# Mutating a minibinder against an Rrf2 family transcriptional regulator

The target is an Rrf2 family transcriptional regulator from Actinomycetota.

Target sequence: MRISARADYAVRAALMLAAKQDGPLKAEAIAEAQDIPHKFLEGILNDMRRGGLVASQRGVRGGYRLARPARDISVADVVRAVDGPLVSVRGVRPPELAYSGPAESLLPLWIALRANVRRILEGVSLADVASGHLPDFVGALAEDPAAWSNP

Starting binder: MSDRIRSFDDFLAKYEYYRRELGIEPDEAEAAAILAKWRRVDHDPDDWKEAYDDLFLLFLRAYRRAR

This is the structural model for those sequences.
Amino acid sequence: MRISARADYAVRAALMLAAKQDGPLKAEAIAEAQDIPHKFLEGILNDMRRGGLVASQRGVRGGYRLARPARDISVADVVRAVDGPLVSVRGVRPPELAYSGPAESLLPLWIALRANVRRILEGVSLADVASGHLPDFVGALAEDPAAWSNP
Amino acid sequence: MSDRIRSFDDFLAKYEYYRRELGIEPDEAEAAAILAKWRRVDHDPDDWKEAYDDLFLLFLRAYRRAR
């Protein structure tokens, strides 16, 4: 289970849009700031637009903006728009898994894992990240020194 | 939907698409390693998400070197 590079760049692009308060932001500016090909960014923005997270505006003063307030778009929404489900096990969503014998408890285990991933990523808005003020629950997890060790 | 990689044939099609659209060649050794990694016949749908990420990064590295 990993956050893809593409999803990471998507969240970063969405944060640039969230921070731009005086109108749309051109794709060229986002691609330059991230040092990525314009075509890669176009694909990312298109996925987010299909997901209802960004809108395009035509013309000389055009570009991209969030389709909904930054406070109403979660980090999970952005990741799902470009990568699909947050958690899958061998390509299967947890409720669709089946186990037998000694493995029967893996089903509730994967369900609990997905519930916690969703709690964190759905609980953090683009506004929270852009303001630097993560929800207390999330901030407390990150303040634990044990969370920073690499097993 | 058409952007998803679900097979090695899809992977190759995306590889050629990036070569054509970006007009750049990835490093030969890196490209060979990634093609060999994903040519296996026993991949599941989660493997193809990783394959897409490997492909994205392969071409991103090539793009940055060419600048």
């Amino acid at each position: 289970m990993r956050i893809s590079a593409r999803a990471d760049y998507a969240v970063r692009a969405a944060l640039m849009l969230a921070a731009k308060q005086d109108g749309p932001l051109k794709a060229e500016a986002i691609a330059e700031a991230q040092d990525i090909p314009h075509k890669f960014l176009e694909g990312i923005l298109n996925d987010m637009r299909r997901g209802g997270l960004v809108a395009s505006q035509r013309g000389v003063r055009g570009g991209y903006r969030l389709a909904r307030p930054a406070r109403d778009i979660s980090v999970a929404d952005v990741v799902r728009a470009v990568d699909g489900p947050l958690v899958s096990v061998r390509g299967v969503r947890p409720p669709e898994l089946a186990y037998s014998g000694p493995a029967e408890s893996l089903l509730p285990l994967w369900i609990a894992l997905r519930a916690n991933v969703r709690r964190i990523l759905e609980g953090v808005s683009l506004a929270d990240v852009a303001s630097g003020h993560l929800p207390d629950f999330v901030g407390a997890l990150a303040e634990d020194p044990a969370a920073w060790s690499n097993p | 939907m058409s952007d998803r990689i679900r097979s090695f044939d899809d992977f190759l099609a995306k590889y050629e698409y990036y070569r054509r659209e970006l007009g750049i060649e990835p490093d030969e050794a890196e490209a060979a390693a990634i093609l060999a990694k994903w040519r296996r016949v026993d991949h599941d749908p989660d493997d193809w998400k990783e394959a897409y990420d490997d492909l994205f990064l392969l071409f991103l590295r090539a793009y940055r070197r060419a600048r």

All structures and binding effects here are computed predictions rather than bench measurements.

## 1. p.Pro45Ala

With p.Pro45Ala introduced, predicted affinity rises, and the mutation is kept. At the start of binder helix 3, proline rests against target Gly91. Alanine only grazes it, while binder Asp46 now packs there. Removing the rigid ring may let that neighbor settle closer.

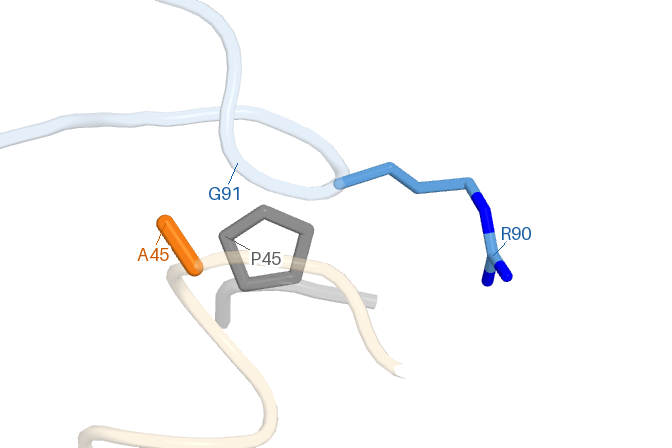
p.Pro45Ala beside target Arg90 and Gly91, with the old side chain gray, the new one orange and target residues blue. Here and below, any dashes link polar atoms that lie close in one sampled model; the text goes by what most predictions agree on, which may be fewer bonds.

## 2. p.Tyr18Phe/p.Ile34Leu/p.Tyr52Gln/p.Leu57Glu

Modeling suggests that p.Tyr18Phe/p.Ile34Leu/p.Tyr52Gln/p.Leu57Glu costs a great deal of affinity, so it is dropped. Beforehand, binder Tyr18 meets target Phe40, Tyr52 hydrogen-bonds to target Arg6, Leu57 covers target Ala5, and Ile34 has no stable partner. The mutant cannot be placed reliably on the target, and no single mutation can be blamed.

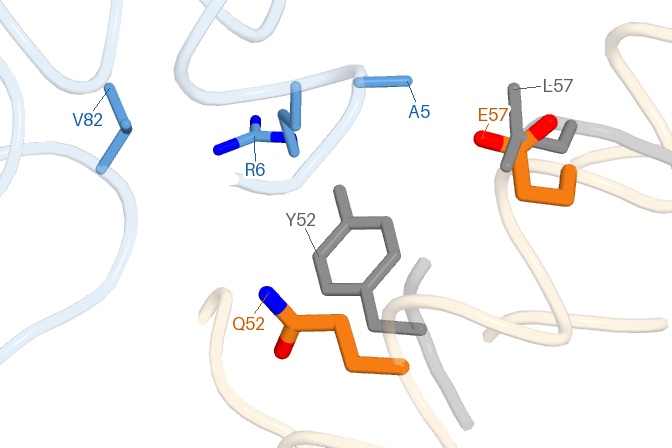
p.Tyr52Gln/p.Leu57Glu with target Ala5, Arg6 and Val82.

## 3. p.Tyr17Glu

Introducing p.Tyr17Glu increases computed affinity, and it carries forward. The helix 1 tyrosine only brushes target Lys39, and glutamate makes no lasting contact. Binder Glu21 even loses a salt bridge to that lysine. The contacts don't explain the gain, though extra negative charge near a lysine may help.

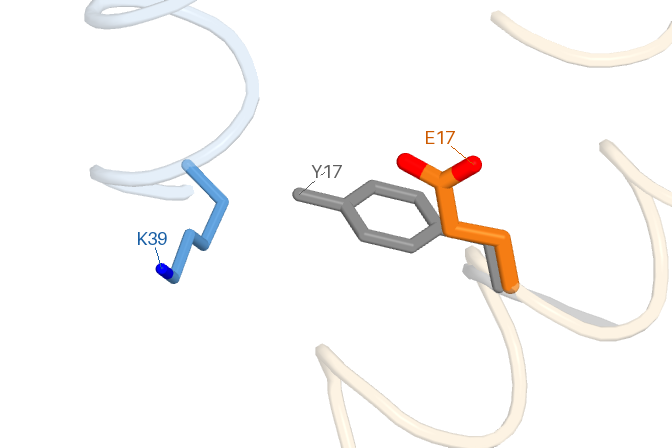
p.Tyr17Glu near target Lys39.

## 4. p.Glu50Met

Grafting p.Glu50Met onto the best design so far leaves its predicted grip about the same, so Glu50 stays. Either side chain at this helix 3 position only skims target Arg2. Binder Asp53 gains a salt bridge to that arginine, without evident benefit.

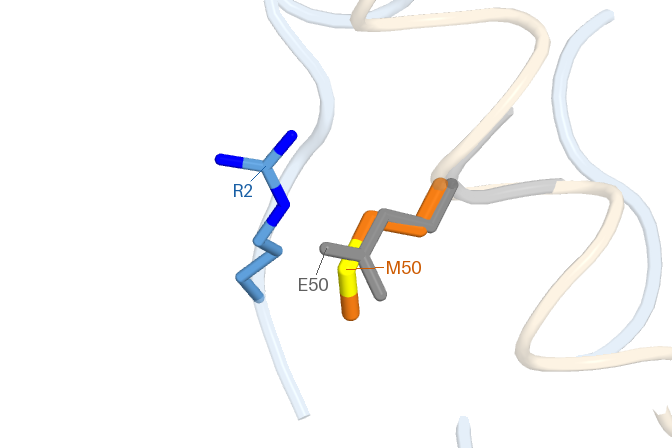
p.Glu50Met near target Arg2.

## 5. p.Tyr63Asp

With p.Tyr63Asp in place, modeled affinity falls, and the mutant is discarded. Late in helix 3, tyrosine lies across target Ile36 and Pro37. Aspartate reaches only the proline, and binder Arg64 stops packing against target Asp35. A short acid probably suits this nonpolar patch poorly, especially beside another acid.

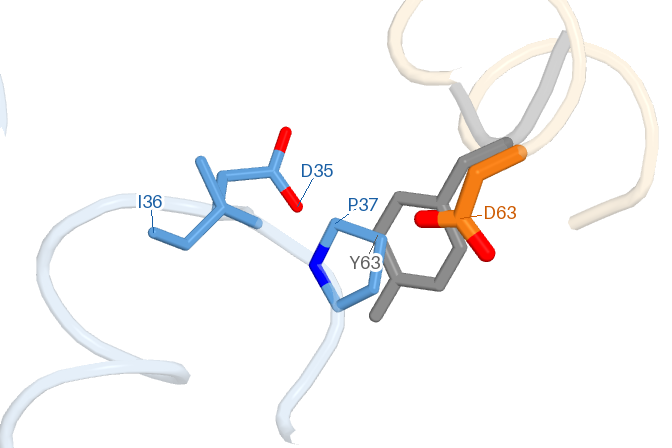
p.Tyr63Asp with target Asp35, Ile36 and Pro37.

## 6. p.Tyr63Trp

Modeling suggests that the binder gains affinity with p.Tyr63Trp, which is kept. Tryptophan still covers target Ile36 and Pro37 and extends to Asp35, although binder Arg64 gives up its packing there. The larger ring plausibly buries more of this target loop.

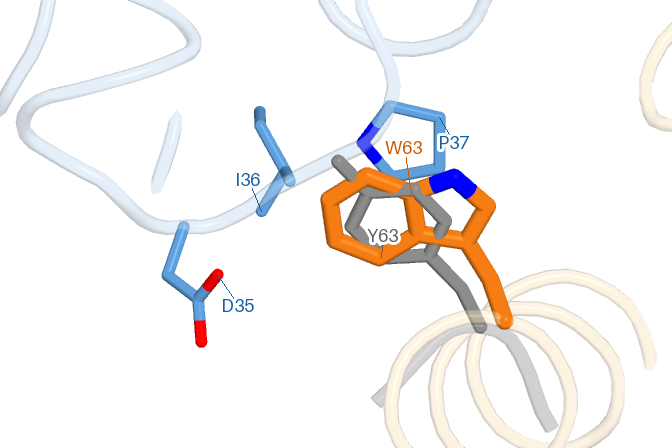
p.Tyr63Trp with target Asp35, Ile36 and Pro37.

## 7. p.Leu12Ala/p.Glu17Tyr/p.Asp42Gly/p.Trp63Asp

Introducing p.Leu12Ala/p.Glu17Tyr/p.Asp42Gly/p.Trp63Asp sharply decreases predicted affinity, and the set is dropped. Binder positions 12, 17 and 42 have no persistent target contact before or after. Position 63 leaves target Asp35, Ile36 and Pro37 for a salt bridge with Lys39 and contact with Phe40.

The surroundings rearrange too. Binder Leu22 loses target Pro37 and Phe40, which binder Leu60 and Ile24 respectively pick up. Undoing two earlier gains probably contributes, but the effects cannot be separated.

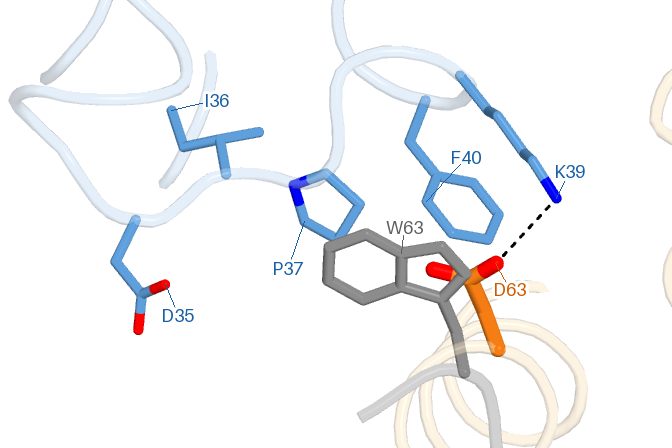
p.Trp63Asp with target Asp35, Ile36, Pro37, Lys39 and Phe40.

## 8. p.Arg6Thr

Adding p.Arg6Thr to the best design so far leaves its computed grip essentially unchanged, and it is not adopted here. This binder loop position engages the target with neither side chain, which fits the result.

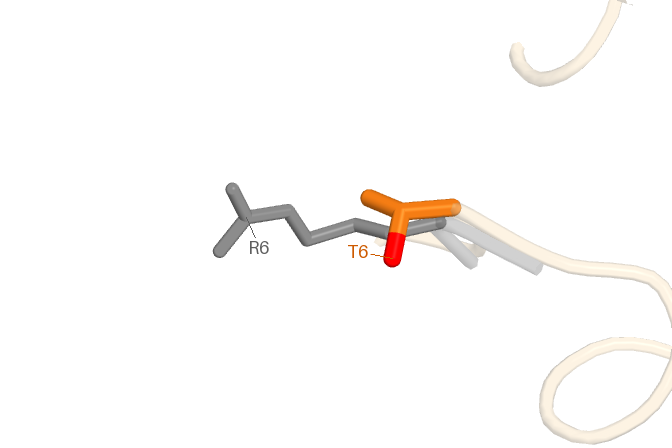
p.Arg6Thr on the binder, with no target residue near enough to draw.

## 9. p.Met1Asp/p.Asp3Phe/p.Tyr52Gln/p.Trp63Asp

With p.Met1Asp/p.Asp3Phe/p.Tyr52Gln/p.Trp63Asp introduced, predicted affinity falls, so none is kept. Binder position 1 grazes target Arg50 either way. Position 3 trades a like-charge approach to target Asp47 for packing against Val82, which looks helpful. However, binder Gln52 hardly reaches target Arg6, and binder Asp63 retains only target Pro37. Losing the aromatic at 63 is a reasonable suspect given mutant 5, though it is not isolated here.

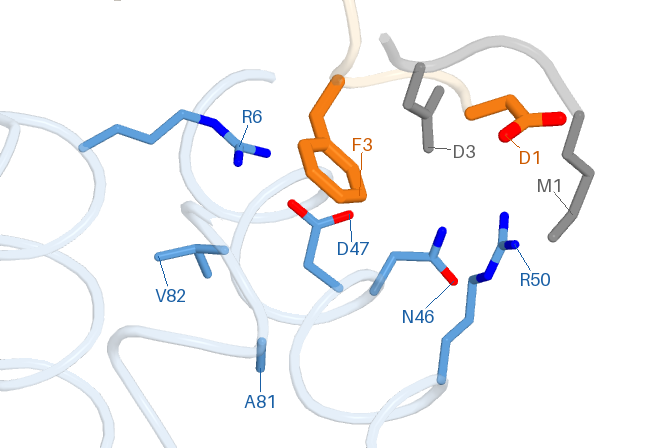
p.Met1Asp/p.Asp3Phe among target residues including Asp47, Arg50 and Val82.

## 10. p.Lys49Ala

Modeling suggests that the binder retains about the same affinity with p.Lys49Ala, and Lys49 stays. Alanine removes a hydrogen bond from helix 3 to the backbone of target Asp83, and binder Asp53 loses its packing against target Ala5. The lysine's bond may be worth little because water can replace it.

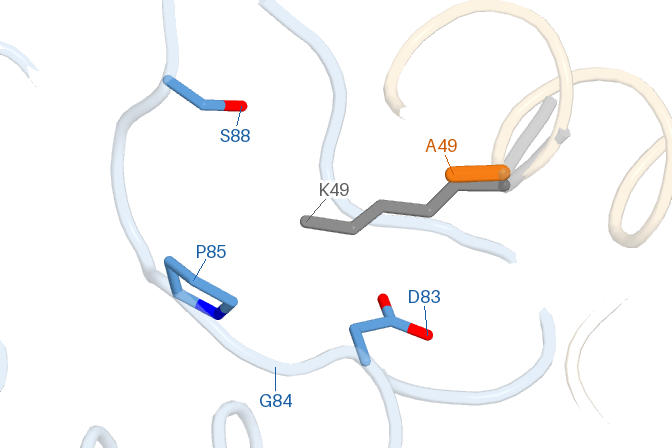
p.Lys49Ala with target Asp83, Gly84, Pro85 and Ser88.

## 11. p.Leu57Tyr

Introducing p.Leu57Tyr decreases expected affinity, so leucine remains. Both side chains sit against target Ala5 from helix 3. With tyrosine, binder Asp53 stops packing there and binder Arg64 loses its hydrogen bond to the target Gln34 backbone. The bulkier ring may nudge the helix, a cost that a restored salt bridge from binder Glu21 to target Lys39 apparently cannot cover.

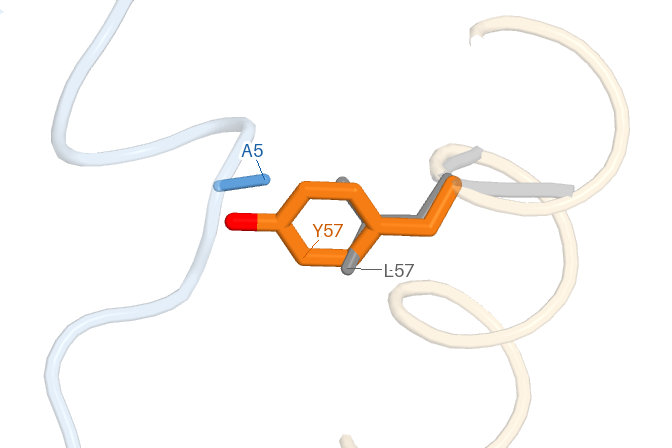
p.Leu57Tyr against target Ala5.

## 12. p.Arg6Thr/p.Tyr18His/p.Val41Pro/p.His43Leu

Grafting p.Arg6Thr/p.Tyr18His/p.Val41Pro/p.His43Leu onto the best design so far improves its predicted grip, and all four carry forward. In helix 1, histidine leans on target Phe40 just as tyrosine does. Binder loop positions 6, 41 and 43 make no sustained contact in either version, while binder Asp53 gains a hydrogen bond to the target Arg6 backbone.

Proline might stiffen the loop leading into helix 3, but that is a guess. Only p.Arg6Thr has been tested alone, with a neutral result.

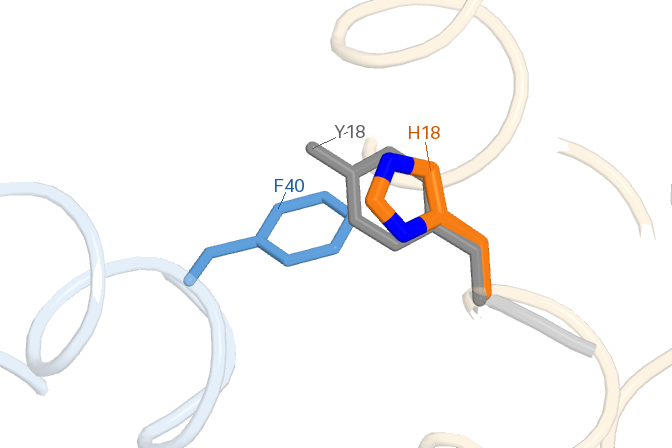
p.Tyr18His against target Phe40.

## 13. p.Lys49Arg

With p.Lys49Arg introduced, computed affinity holds steady, and lysine is retained. The side chain's hydrogen bond moves from the target Asp83 backbone to target Ser88. Together with the alanine mutant, this suggests that neither bond matters much.

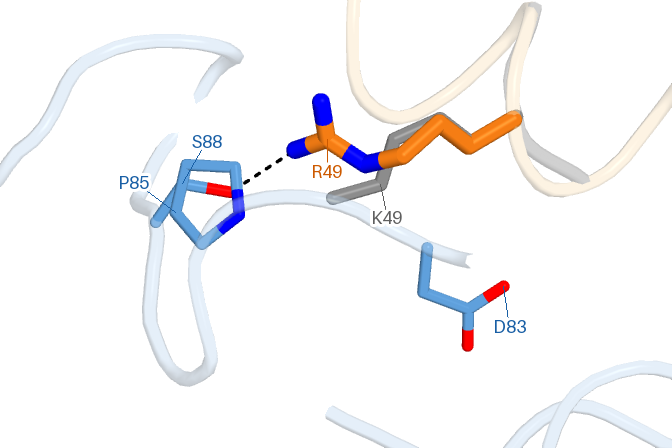
p.Lys49Arg with target Asp83, Pro85 and Ser88.

## 14. p.Tyr52Gln

Modeling suggests that affinity stays about level with p.Tyr52Gln, which is not taken forward. Tyrosine lies along target Arg6, whereas glutamine scarcely meets it. That packing seems dispensable, so this mutation alone is unlikely to explain mutants 2 and 9.

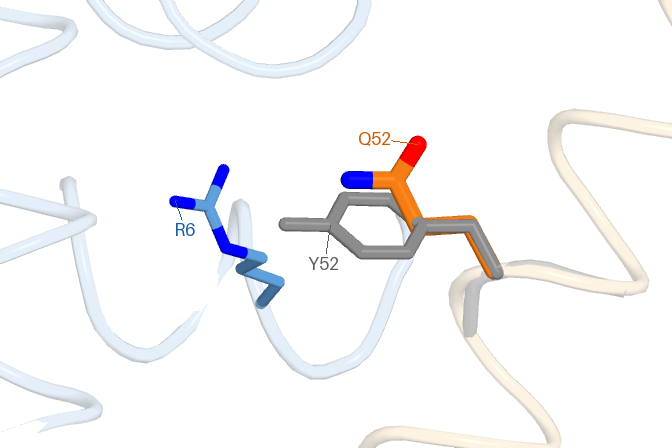
p.Tyr52Gln beside target Arg6.

## 15. p.Leu22Lys

Introducing p.Leu22Lys greatly decreases predicted affinity, and it is rejected. The helix 1 leucine nestles against target Pro37 and Phe40, while lysine keeps only the latter. Farther away, binder Asp44 and Asp46 stop packing against target Gly91, and binder Asp53 loses its bond to the target Arg6 backbone. Putting a charge into this greasy patch probably unsettles the wider interface.

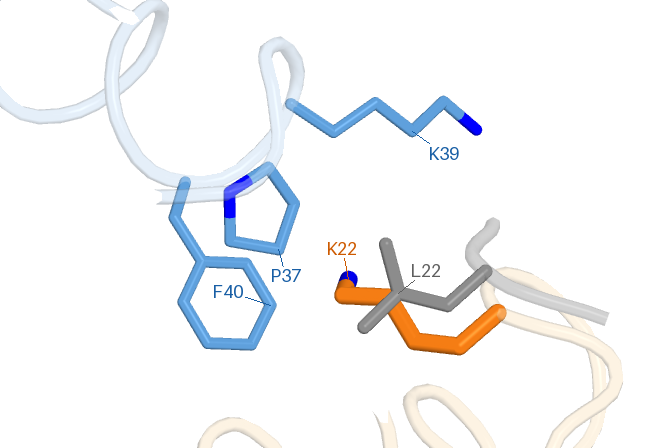
p.Leu22Lys with target Pro37, Lys39 and Phe40.

## 16. p.Glu21Lys

Grafting p.Glu21Lys onto the best design so far loosens its modeled grip, so Glu21 stays. The helix 1 glutamate rests against target Lys39, but the replacement makes only glancing contact. Repulsion between the two lysines is a likely reason.

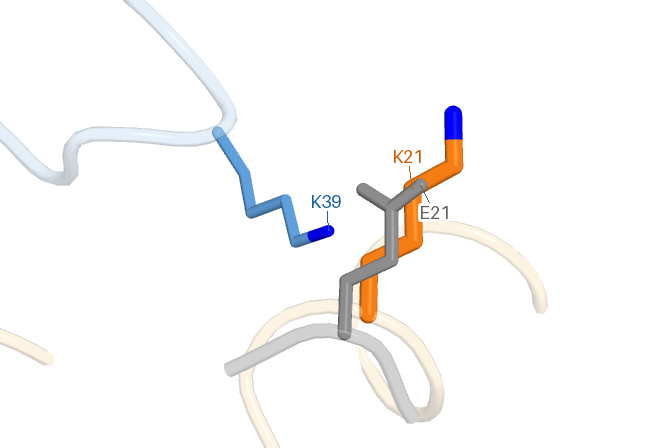
p.Glu21Lys beside target Lys39.

## 17. p.Leu60Tyr

With p.Leu60Tyr in place, predicted affinity falls, and the mutant is set aside. From helix 3, leucine fits against target Tyr9 and Ile36, whereas tyrosine shifts to Ile36 and Pro37. Binder Phe56 loses target Ile44, and binder Asp53 loses both its packing against target Ala5 and its bond to the target Arg6 backbone. The site seems too tight for the larger side chain.

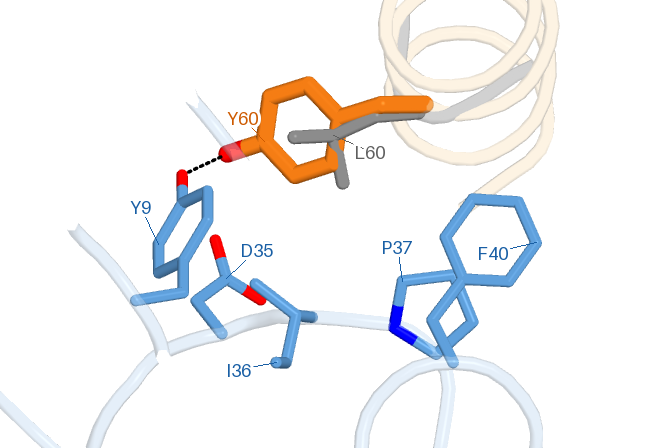
p.Leu60Tyr among target residues including Tyr9, Ile36 and Pro37.

## 18. p.Trp63Glu

Modeling suggests a large loss of affinity with p.Trp63Glu, so tryptophan stays. Glutamate keeps target Pro37 but gives up Asp35 and Ile36. Other contacts slip too, including binder Phe56 with target Ile44 and binder Asp44 with target Gly91. As with aspartate, an acid appears unable to replace a broad aromatic face.

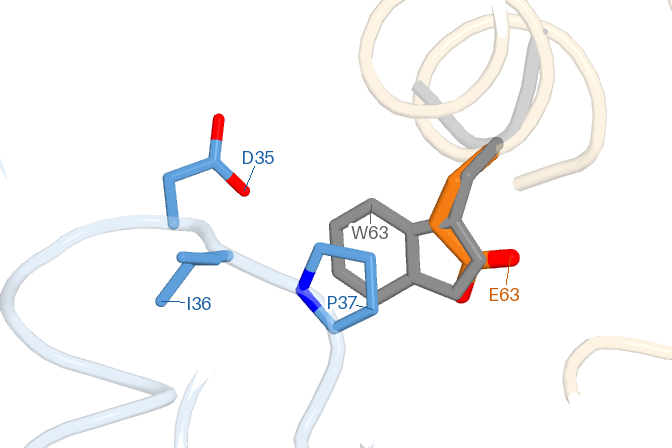
p.Trp63Glu with target Asp35, Ile36 and Pro37.

## 19. p.Tyr52Asp

Introducing p.Tyr52Asp leaves computed affinity roughly unchanged, and tyrosine remains. Aspartate loses the packing against target Arg6 and forms no stable salt bridge despite its opposite charge. Binder position 52 again looks tolerant.

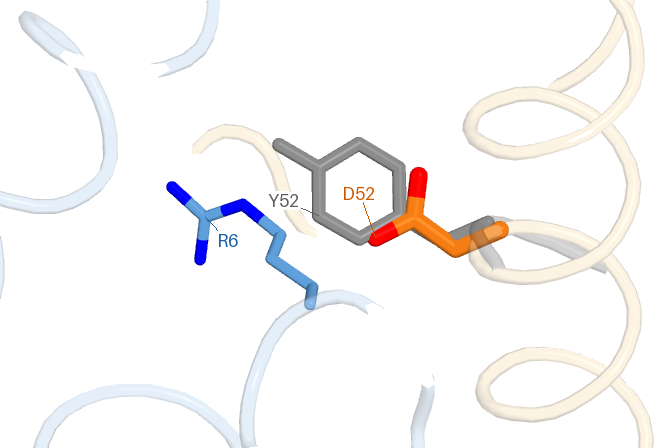
p.Tyr52Asp near target Arg6.

## The final design

The best design overall carries p.Arg6Thr/p.Tyr17Glu/p.Tyr18His/p.Val41Pro/p.His43Leu/p.Pro45Ala/p.Tyr63Trp. It is predicted to bind far better than the starting binder, with a confidently modeled interface.

Final sequence: MSDRITSFDDFLAKYEEHRRELGIEPDEAEAAAILAKWRRPDLDADDWKEAYDDLFLLFLRAWRRAR

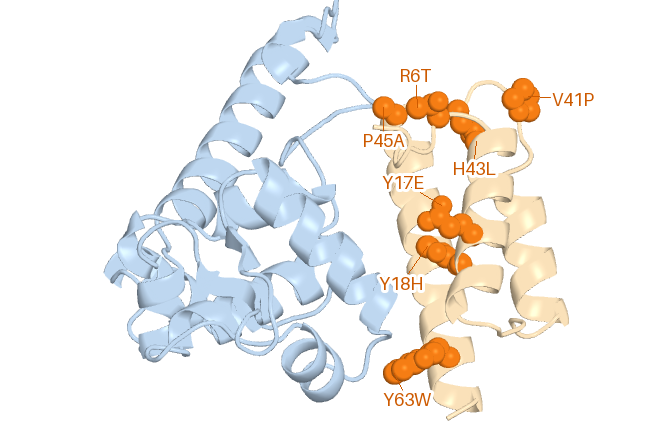
The whole final complex, with the target pale blue, the binder pale orange and side chains that differ from the start as orange spheres.

## What this target wants from a binder

The predictions favor well-fitted nonpolar coverage of target Ala5, Tyr9, Ile36, Pro37 and Phe40. On the binder, that means a large aromatic at 63, with tryptophan the best tried, and leucines at 22, 57 and 60. Binder His18, Phe56 and Phe59 complete this surface, although none is tested in isolation.

Around it, the models favor acids at binder positions 17 and 21, near target Lys39, and alanine over proline at 45. The polar anchors are never mutated, so their value is inferred from structure. Binder Asp46 hydrogen-bonds to target Ser88, Arg90 and Gly91, binder Asp53 holds the backbone of target Ala5 and Arg6, and binder Arg64 and Arg67 pair with target Asp35.

Binder positions 49, 50 and 52 tolerate the single substitutions tried. The predictions argue against acids at 63, lysine at 21 or 22, and tyrosine at 57 or 60.